Fitting a nanobody to a charged helical face of MntR

The chemical problem at this site is that its greasy patches sit among charges of both signs. The target is MntR, a bacterial transcriptional regulator, and the face in question is mostly helical, with leucines, a valine and a tyrosine exposed between glutamates and lysines. A binder has to cover the hydrophobic groups without stranding a charge or meeting it with one of the same sign. Nothing here is measured: both the structures and the effects on binding are computed predictions.

The target sequence is MTIRESAEMYLETILVLSEKGAVRAIDIARAMNFSRPSVSVTVHNLEREHYLSISEDSTIKLEPKGLEIAERIYERHKVLSQLLESIGVSKETAAEDACKIEHDISEETFNCIKKAIKKSGLTAKAAPKASAKAKTTSTKKSK

The starting nanobody is DVQLQASGGGSVQAGGSLRLSCVASQNLKPNGIVGWYRQVPGSQRERVALILGINTYYAGSVEGRFTISRDNAKNSIYLQMNNLKPEDSAVYYCRAFENPFYWGQGTQVTVSS

Numbering runs sequentially along each chain and follows no antibody scheme. In the starting model, the binder's Ile33 in CDR1 and Leu52 in CDR2 cover the target's Leu15, while its Leu50 and Tyr57 lie against the target's Leu67. The binder's Tyr37, Arg47 and Arg95 converge on the target's Glu71, and CDR3 follows that helix out to Gln82. Every change is made in the binder, on the best design so far, which I call the current lead.

Round 1 tries G53R+Y102R, and predicted affinity goes down. The binder's Gly53, in CDR2, only grazes the target's Ser18, and Tyr102, in CDR3, has no consistent contact. With both arginines in, the model finds no reliable pose. The glycine may matter for loop shape, but the contacts don't explain the loss, and we keep the starting design.

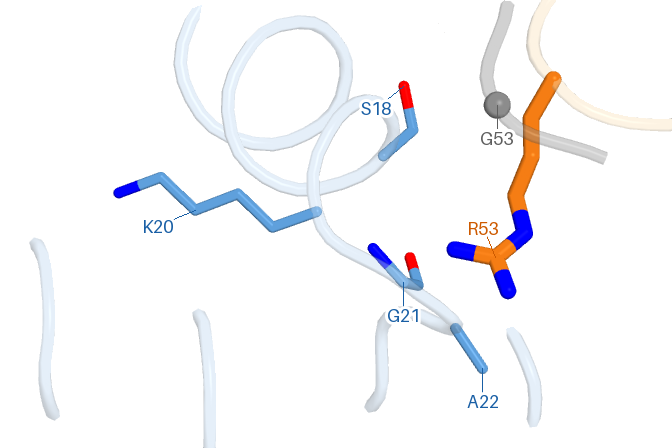
G53R beside the target's Ser18, Lys20, Gly21 and Ala22, with the old side chain in gray, the new one in orange and target residues in blue. Dashes in these pictures mark polar contacts in a single prediction; some don't hold up in repeat predictions, and the text doesn't count them.

In round 2, I33D+P100K comes back with a much weaker predicted affinity. The binder's Ile33 rests on the target's Leu15 and Glu19, and its Pro100, in CDR3, on the target's Glu75; the variant cannot be placed with confidence. An aspartate between a leucine and a glutamate would trade hydrophobic contact for repulsion, although the lysine could share the blame.

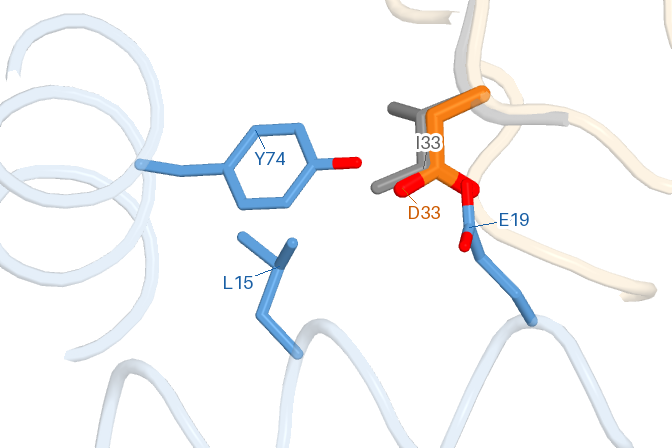
I33D laid onto the earlier design's pose, with the target's Leu15, Glu19 and Tyr74.

With F97M in round 3, the modelled association is favored over the current lead. In CDR3, Phe97 lies against the target's Glu71 and Tyr74. Methionine keeps both and reaches Glu75, while the binder's Ile33 picks up Tyr74. A flexible chain probably follows this helix more closely than a rigid ring can. F97M is carried forward.

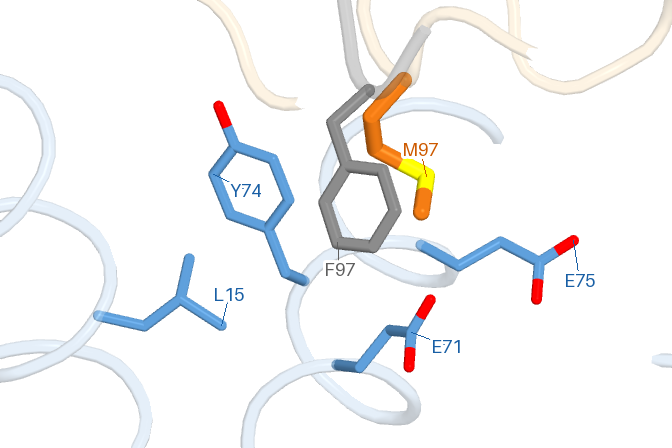
F97M with the target's Leu15, Glu71, Tyr74 and Glu75.

Round 4 brings I54W, and predicted affinity falls sharply. The binder's Ile54, in CDR2, just brushes the target's Ser18, and tryptophan leaves no dependable pose. I suspect that a large, rigid indole is hard to accommodate here, so a light contact need not mean spare room.

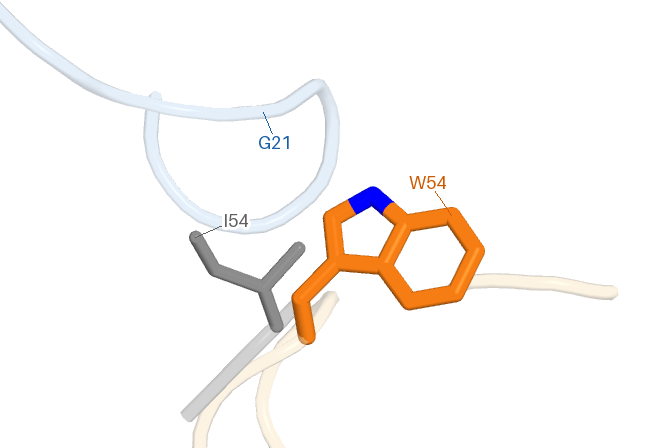
I54W laid onto the earlier design's pose, near the target's Gly21.

In round 5, L52I+F101Y registers as essentially flat in predicted affinity. Isoleucine covers the target's Leu15 and Ser18 as Leu52 does. In CDR3, tyrosine keeps Phe101's contacts with the target's Val79, Gln82 and Ile117 and adds a hydrogen bond to Gln82. The binder's Tyr37 also settles against Glu71, but its Asn55 leaves the target's Lys61, and its Tyr57 loses both packing and a backbone hydrogen bond at Leu62. Gains and losses seem to cancel, and the current lead stands.

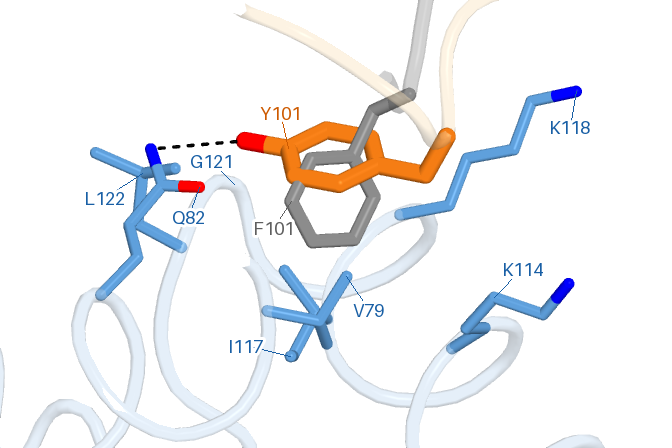
F101Y with the target's Val79, Gln82, Lys114, Ile117 and Lys118 among the residues drawn.

For L50F, in round 6, the computed association is strongly disfavored. In the current lead, Leu50 of CDR2 lightly touches the target's Glu71, and with phenylalanine the pose becomes uncertain. The ring may crowd the spot where the binder's arginines meet that glutamate.

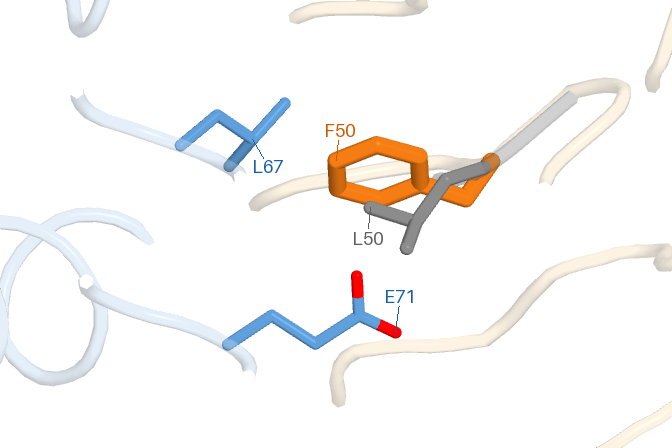
L50F with the target's Leu67 and Glu71.

Round 7 combines N55R+P100R, and predicted affinity drops a long way. The binder's Asn55, in CDR2, lies against the target's Lys61, and its Pro100 now sits against the target's Lys78. No trustworthy pose emerges for the variant. Each arginine would bring positive charge up to a lysine, so either could be responsible.

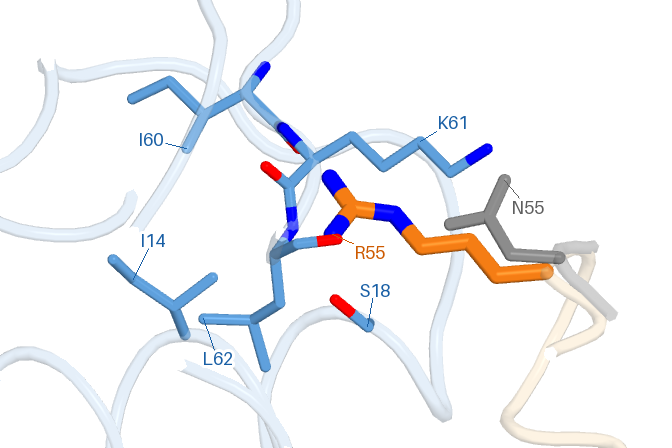
N55R laid onto the earlier design's pose, with the target's Ile14, Ser18, Ile60, Lys61 and Leu62.

N55D, in round 8, returns a lower predicted affinity. Aspartate rests on the target's Lys61 as asparagine does, but forms no salt bridge, and the backbone of the binder's Ile33 gains a hydrogen bond to the target's Glu19. The contacts give no clear reason for the decline; perhaps the carboxylate sheds water without a charge pairing to repay it. We stay with Asn55.

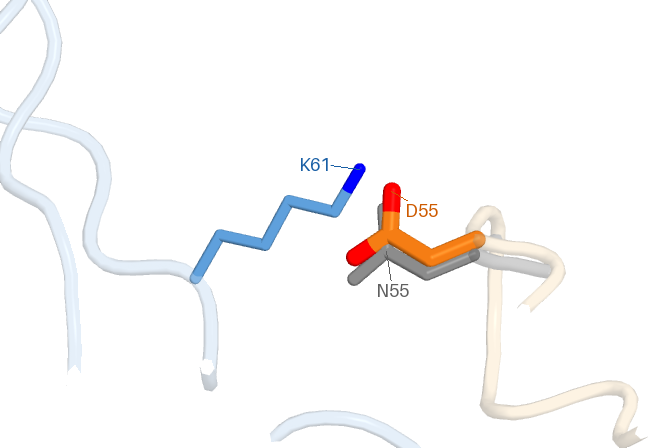
N55D beside the target's Lys61.

For the binder carrying I54R+T56I in round 9, association is predicted to be more favorable than for the current lead. Arg54 skims the target's Gly21 and Ala22 as well as Ser18, while position 56, also in CDR2, has no stable contact before or after. The binder's Phe101 gains the target's Thr123, and its Arg95 loses the salt bridge to Glu71. None of this clearly accounts for the improvement or assigns it to one change. Both go forward.

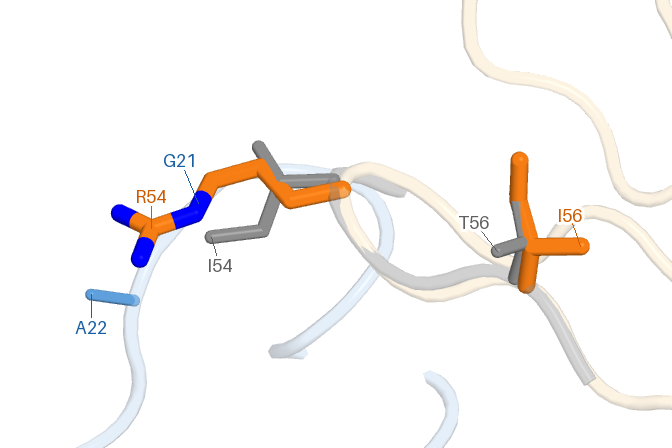
I54R+T56I near the target's Gly21 and Ala22.

Round 10 tests L52A+R54G, and predicted affinity goes down steeply. Alanine hardly reaches the target's Leu15 and Ser18, which Leu52 covers, and glycine gives up Arg54's light contacts. The binder's Arg95 regains Glu71, while its Phe101 loses the target's Ile117. Uncovering Leu15 is a plausible cost, and glycine may also loosen the loop.

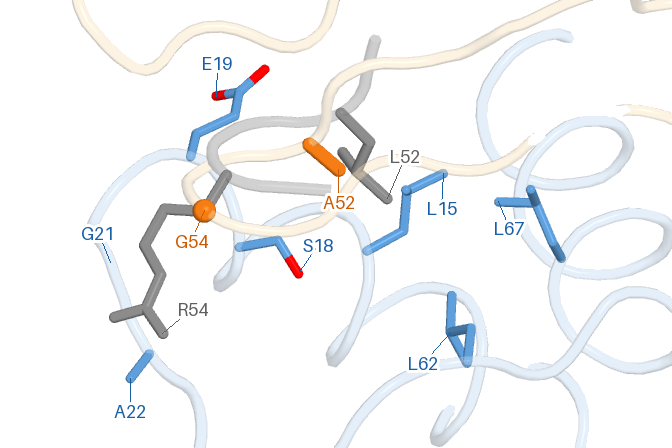
L52A+R54G with the target's Leu15, Ser18, Glu19, Gly21, Ala22, Leu62 and Leu67.

R54A, in round 11, reads as about level in predicted affinity. Alanine also loses the glancing contacts with the target's Ser18, Gly21 and Ala22, so the arginine side chain apparently contributes little. That points to Leu52 as the likelier loss in round 10, though glycine and alanine are not equivalent. The current lead keeps Arg54.

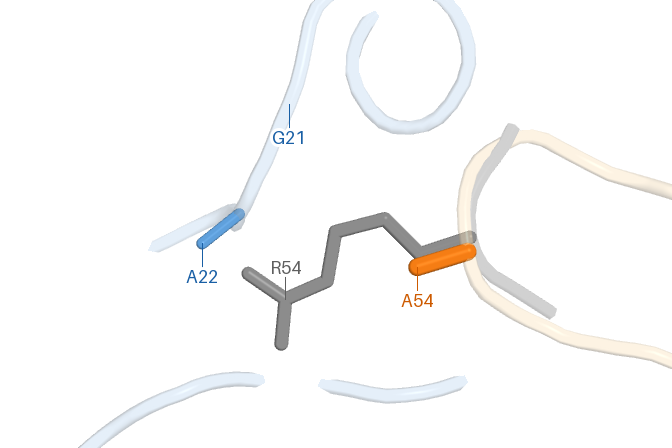
R54A near the target's Gly21 and Ala22.

With P100Q in round 12, the modelled association is strongly favored over the current lead. Proline sits against the target's Lys78, whereas glutamine lies on Glu75, and the neighbors rearrange. The binder's Met97 takes over Lys78, its Asn99 hydrogen-bonds to the target's Gln82, and its Arg95 switches its salt bridge from Glu75 to Glu71. The binder's Ile33 leaves Glu19, and its Tyr37 drops a hydrogen bond to Glu71. My reading is that removing the proline lets CDR3 reseat, with a neutral amide that suits a surface bearing both charges. The lysine and arginine tried here would also free the backbone, but they add charge and come paired with other changes. P100Q joins the lead.

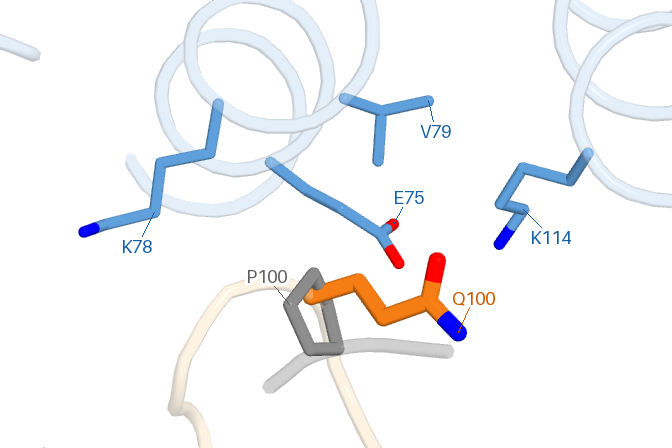
P100Q with the target's Glu75, Lys78, Val79 and Lys114.

Round 13 makes E98Q+F101E, and predicted affinity falls heavily. Position 98, in CDR3, merely swaps a faint contact with the target's Lys78 for one with Tyr74. Phe101 by now lies over the target's Glu71 and Glu75, with a backbone hydrogen bond to the latter. Glutamate keeps only the packing against Glu75 and puts two negative charges close together, while the binder's Met97 loses Lys78. That repulsion is the likeliest cause, though it is not tested alone.

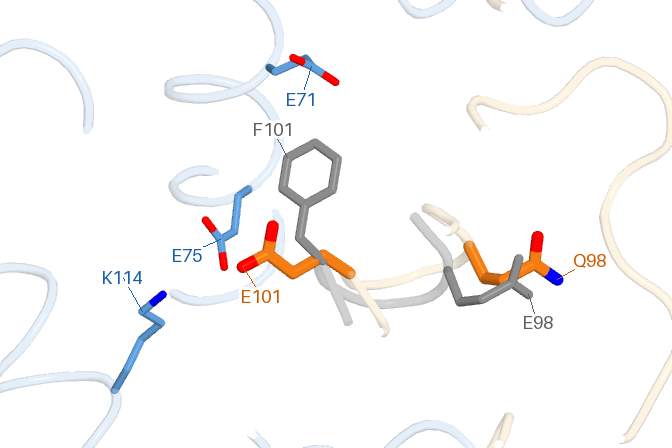
E98Q+F101E with the target's Glu71, Glu75 and Lys114.

In round 14, M97F+Q100L comes out far lower in predicted affinity. The pose shifts: Phe97 returns to the target's Glu71 and Tyr74, and Leu100 takes over the Tyr74, Glu75 and Lys78 patch that Met97 occupies in the lead. The binder's Tyr37 recovers Glu71, its Ile33 trades Tyr74 for Glu19, and its Lys29 moves clear of the like-charged Lys78, but Asn99 loses its hydrogen bond to the target's Gln82. Round 3 suggests that the phenylalanine is part of the cost; the leucine's share is unknown.

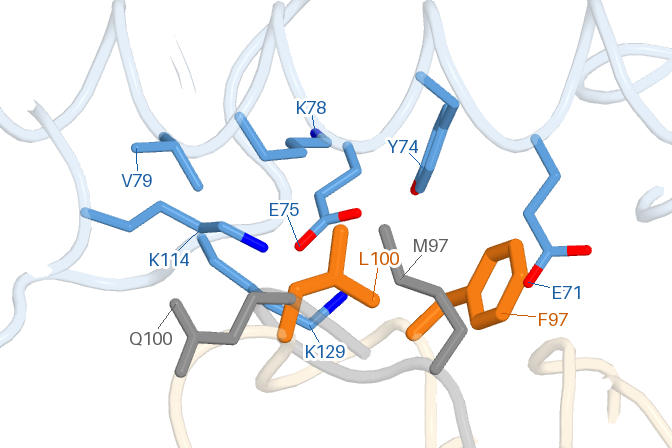
M97F+Q100L with the target's Glu71, Tyr74, Glu75 and Lys78 among the residues drawn.

For R54P+E98L in round 15, association is computed to be more favorable than for the current lead. Where Arg54 only brushes the target's Ser18, proline sits against Gly21, and it may also stiffen CDR2. Leu98 touches the target's Lys78 as lightly as the glutamate does. The proline supplies the visible new contact, but the two changes cannot be separated, and both are kept.

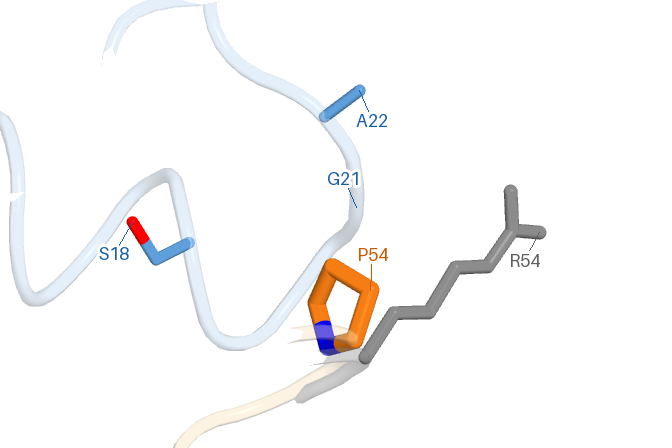
R54P with the target's Ser18, Gly21 and Ala22.

Round 16 tries Y57L, and predicted affinity goes down by a wide margin. The binder's Tyr57, in CDR2, spans the target's Lys61, Leu62 and Leu67 and hydrogen-bonds to the Leu62 backbone. Leucine offers neither the broad ring nor the hydroxyl, which probably explains why the model cannot settle on a pose.

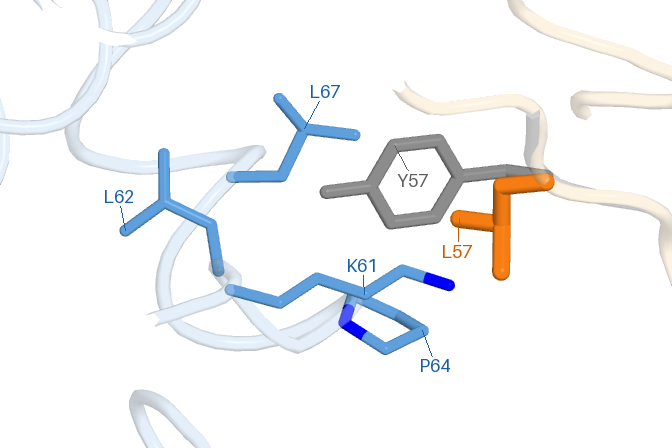
Y57L laid onto the earlier design's pose, with the target's Lys61, Leu62, Pro64 and Leu67.

R95G, in round 17, shows a large fall in predicted affinity. The binder's Arg95, at the base of CDR3, forms a salt bridge with the target's Glu71, and glycine leaves no reliable pose. Since round 9 improves despite losing that bridge, the arginine may also matter for balancing the acidic patch as a whole or for supporting the loop.

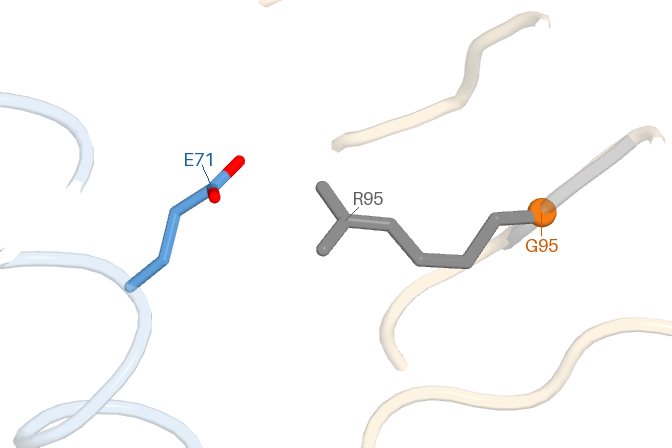
R95G laid onto the earlier design's pose, with the target's Glu71.

The best design overall is the lead from round 15, which differs from the start by I54P+T56I+F97M+E98L+P100Q. It is predicted to bind far better than the starting nanobody, and its interface is modelled with confidence.

Its sequence is DVQLQASGGGSVQAGGSLRLSCVASQNLKPNGIVGWYRQVPGSQRERVALILGPNIYYAGSVEGRFTISRDNAKNSIYLQMNNLKPEDSAVYYCRAMLNQFYWGQGTQVTVSS

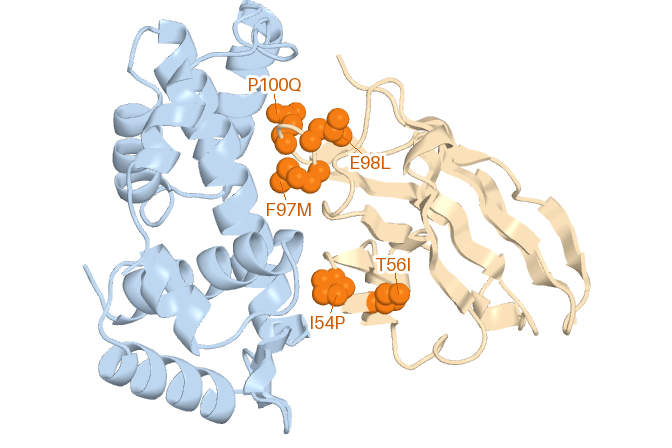
The whole final complex, with the target in pale blue, the binder in pale orange and the side chains that differ from the start as orange spheres.

What the predictions favor against this target is close hydrophobic cover, with positive charge placed at Glu71. The binder's Ile33 and Leu52 cover the target's Leu15, and isoleucine looks tolerable at 52. Its Leu50 and Tyr57 cover Leu67, with the tyrosine also bonding to the Leu62 backbone, and its Arg47 and Arg95 pair with Glu71. Along that same helix, the models prefer a flexible methionine at binder position 97 and a neutral glutamine at 100, with Asn99 reaching the target's Gln82 and Phe101 lying over Glu71 and Glu75. Binder position 54 accepts proline, alanine or arginine, while 55 does best as asparagine among the residues tried.

The predictions argue against large rings at binder positions 50 and 54, aspartate at 55, and stripping down Tyr57 or Arg95. Less certainly, because the evidence comes from paired changes, they discourage shrinking Leu52, placing acids at 33 or 101 beside the target's glutamates, and placing basic residues at 55 or 100 beside its lysines.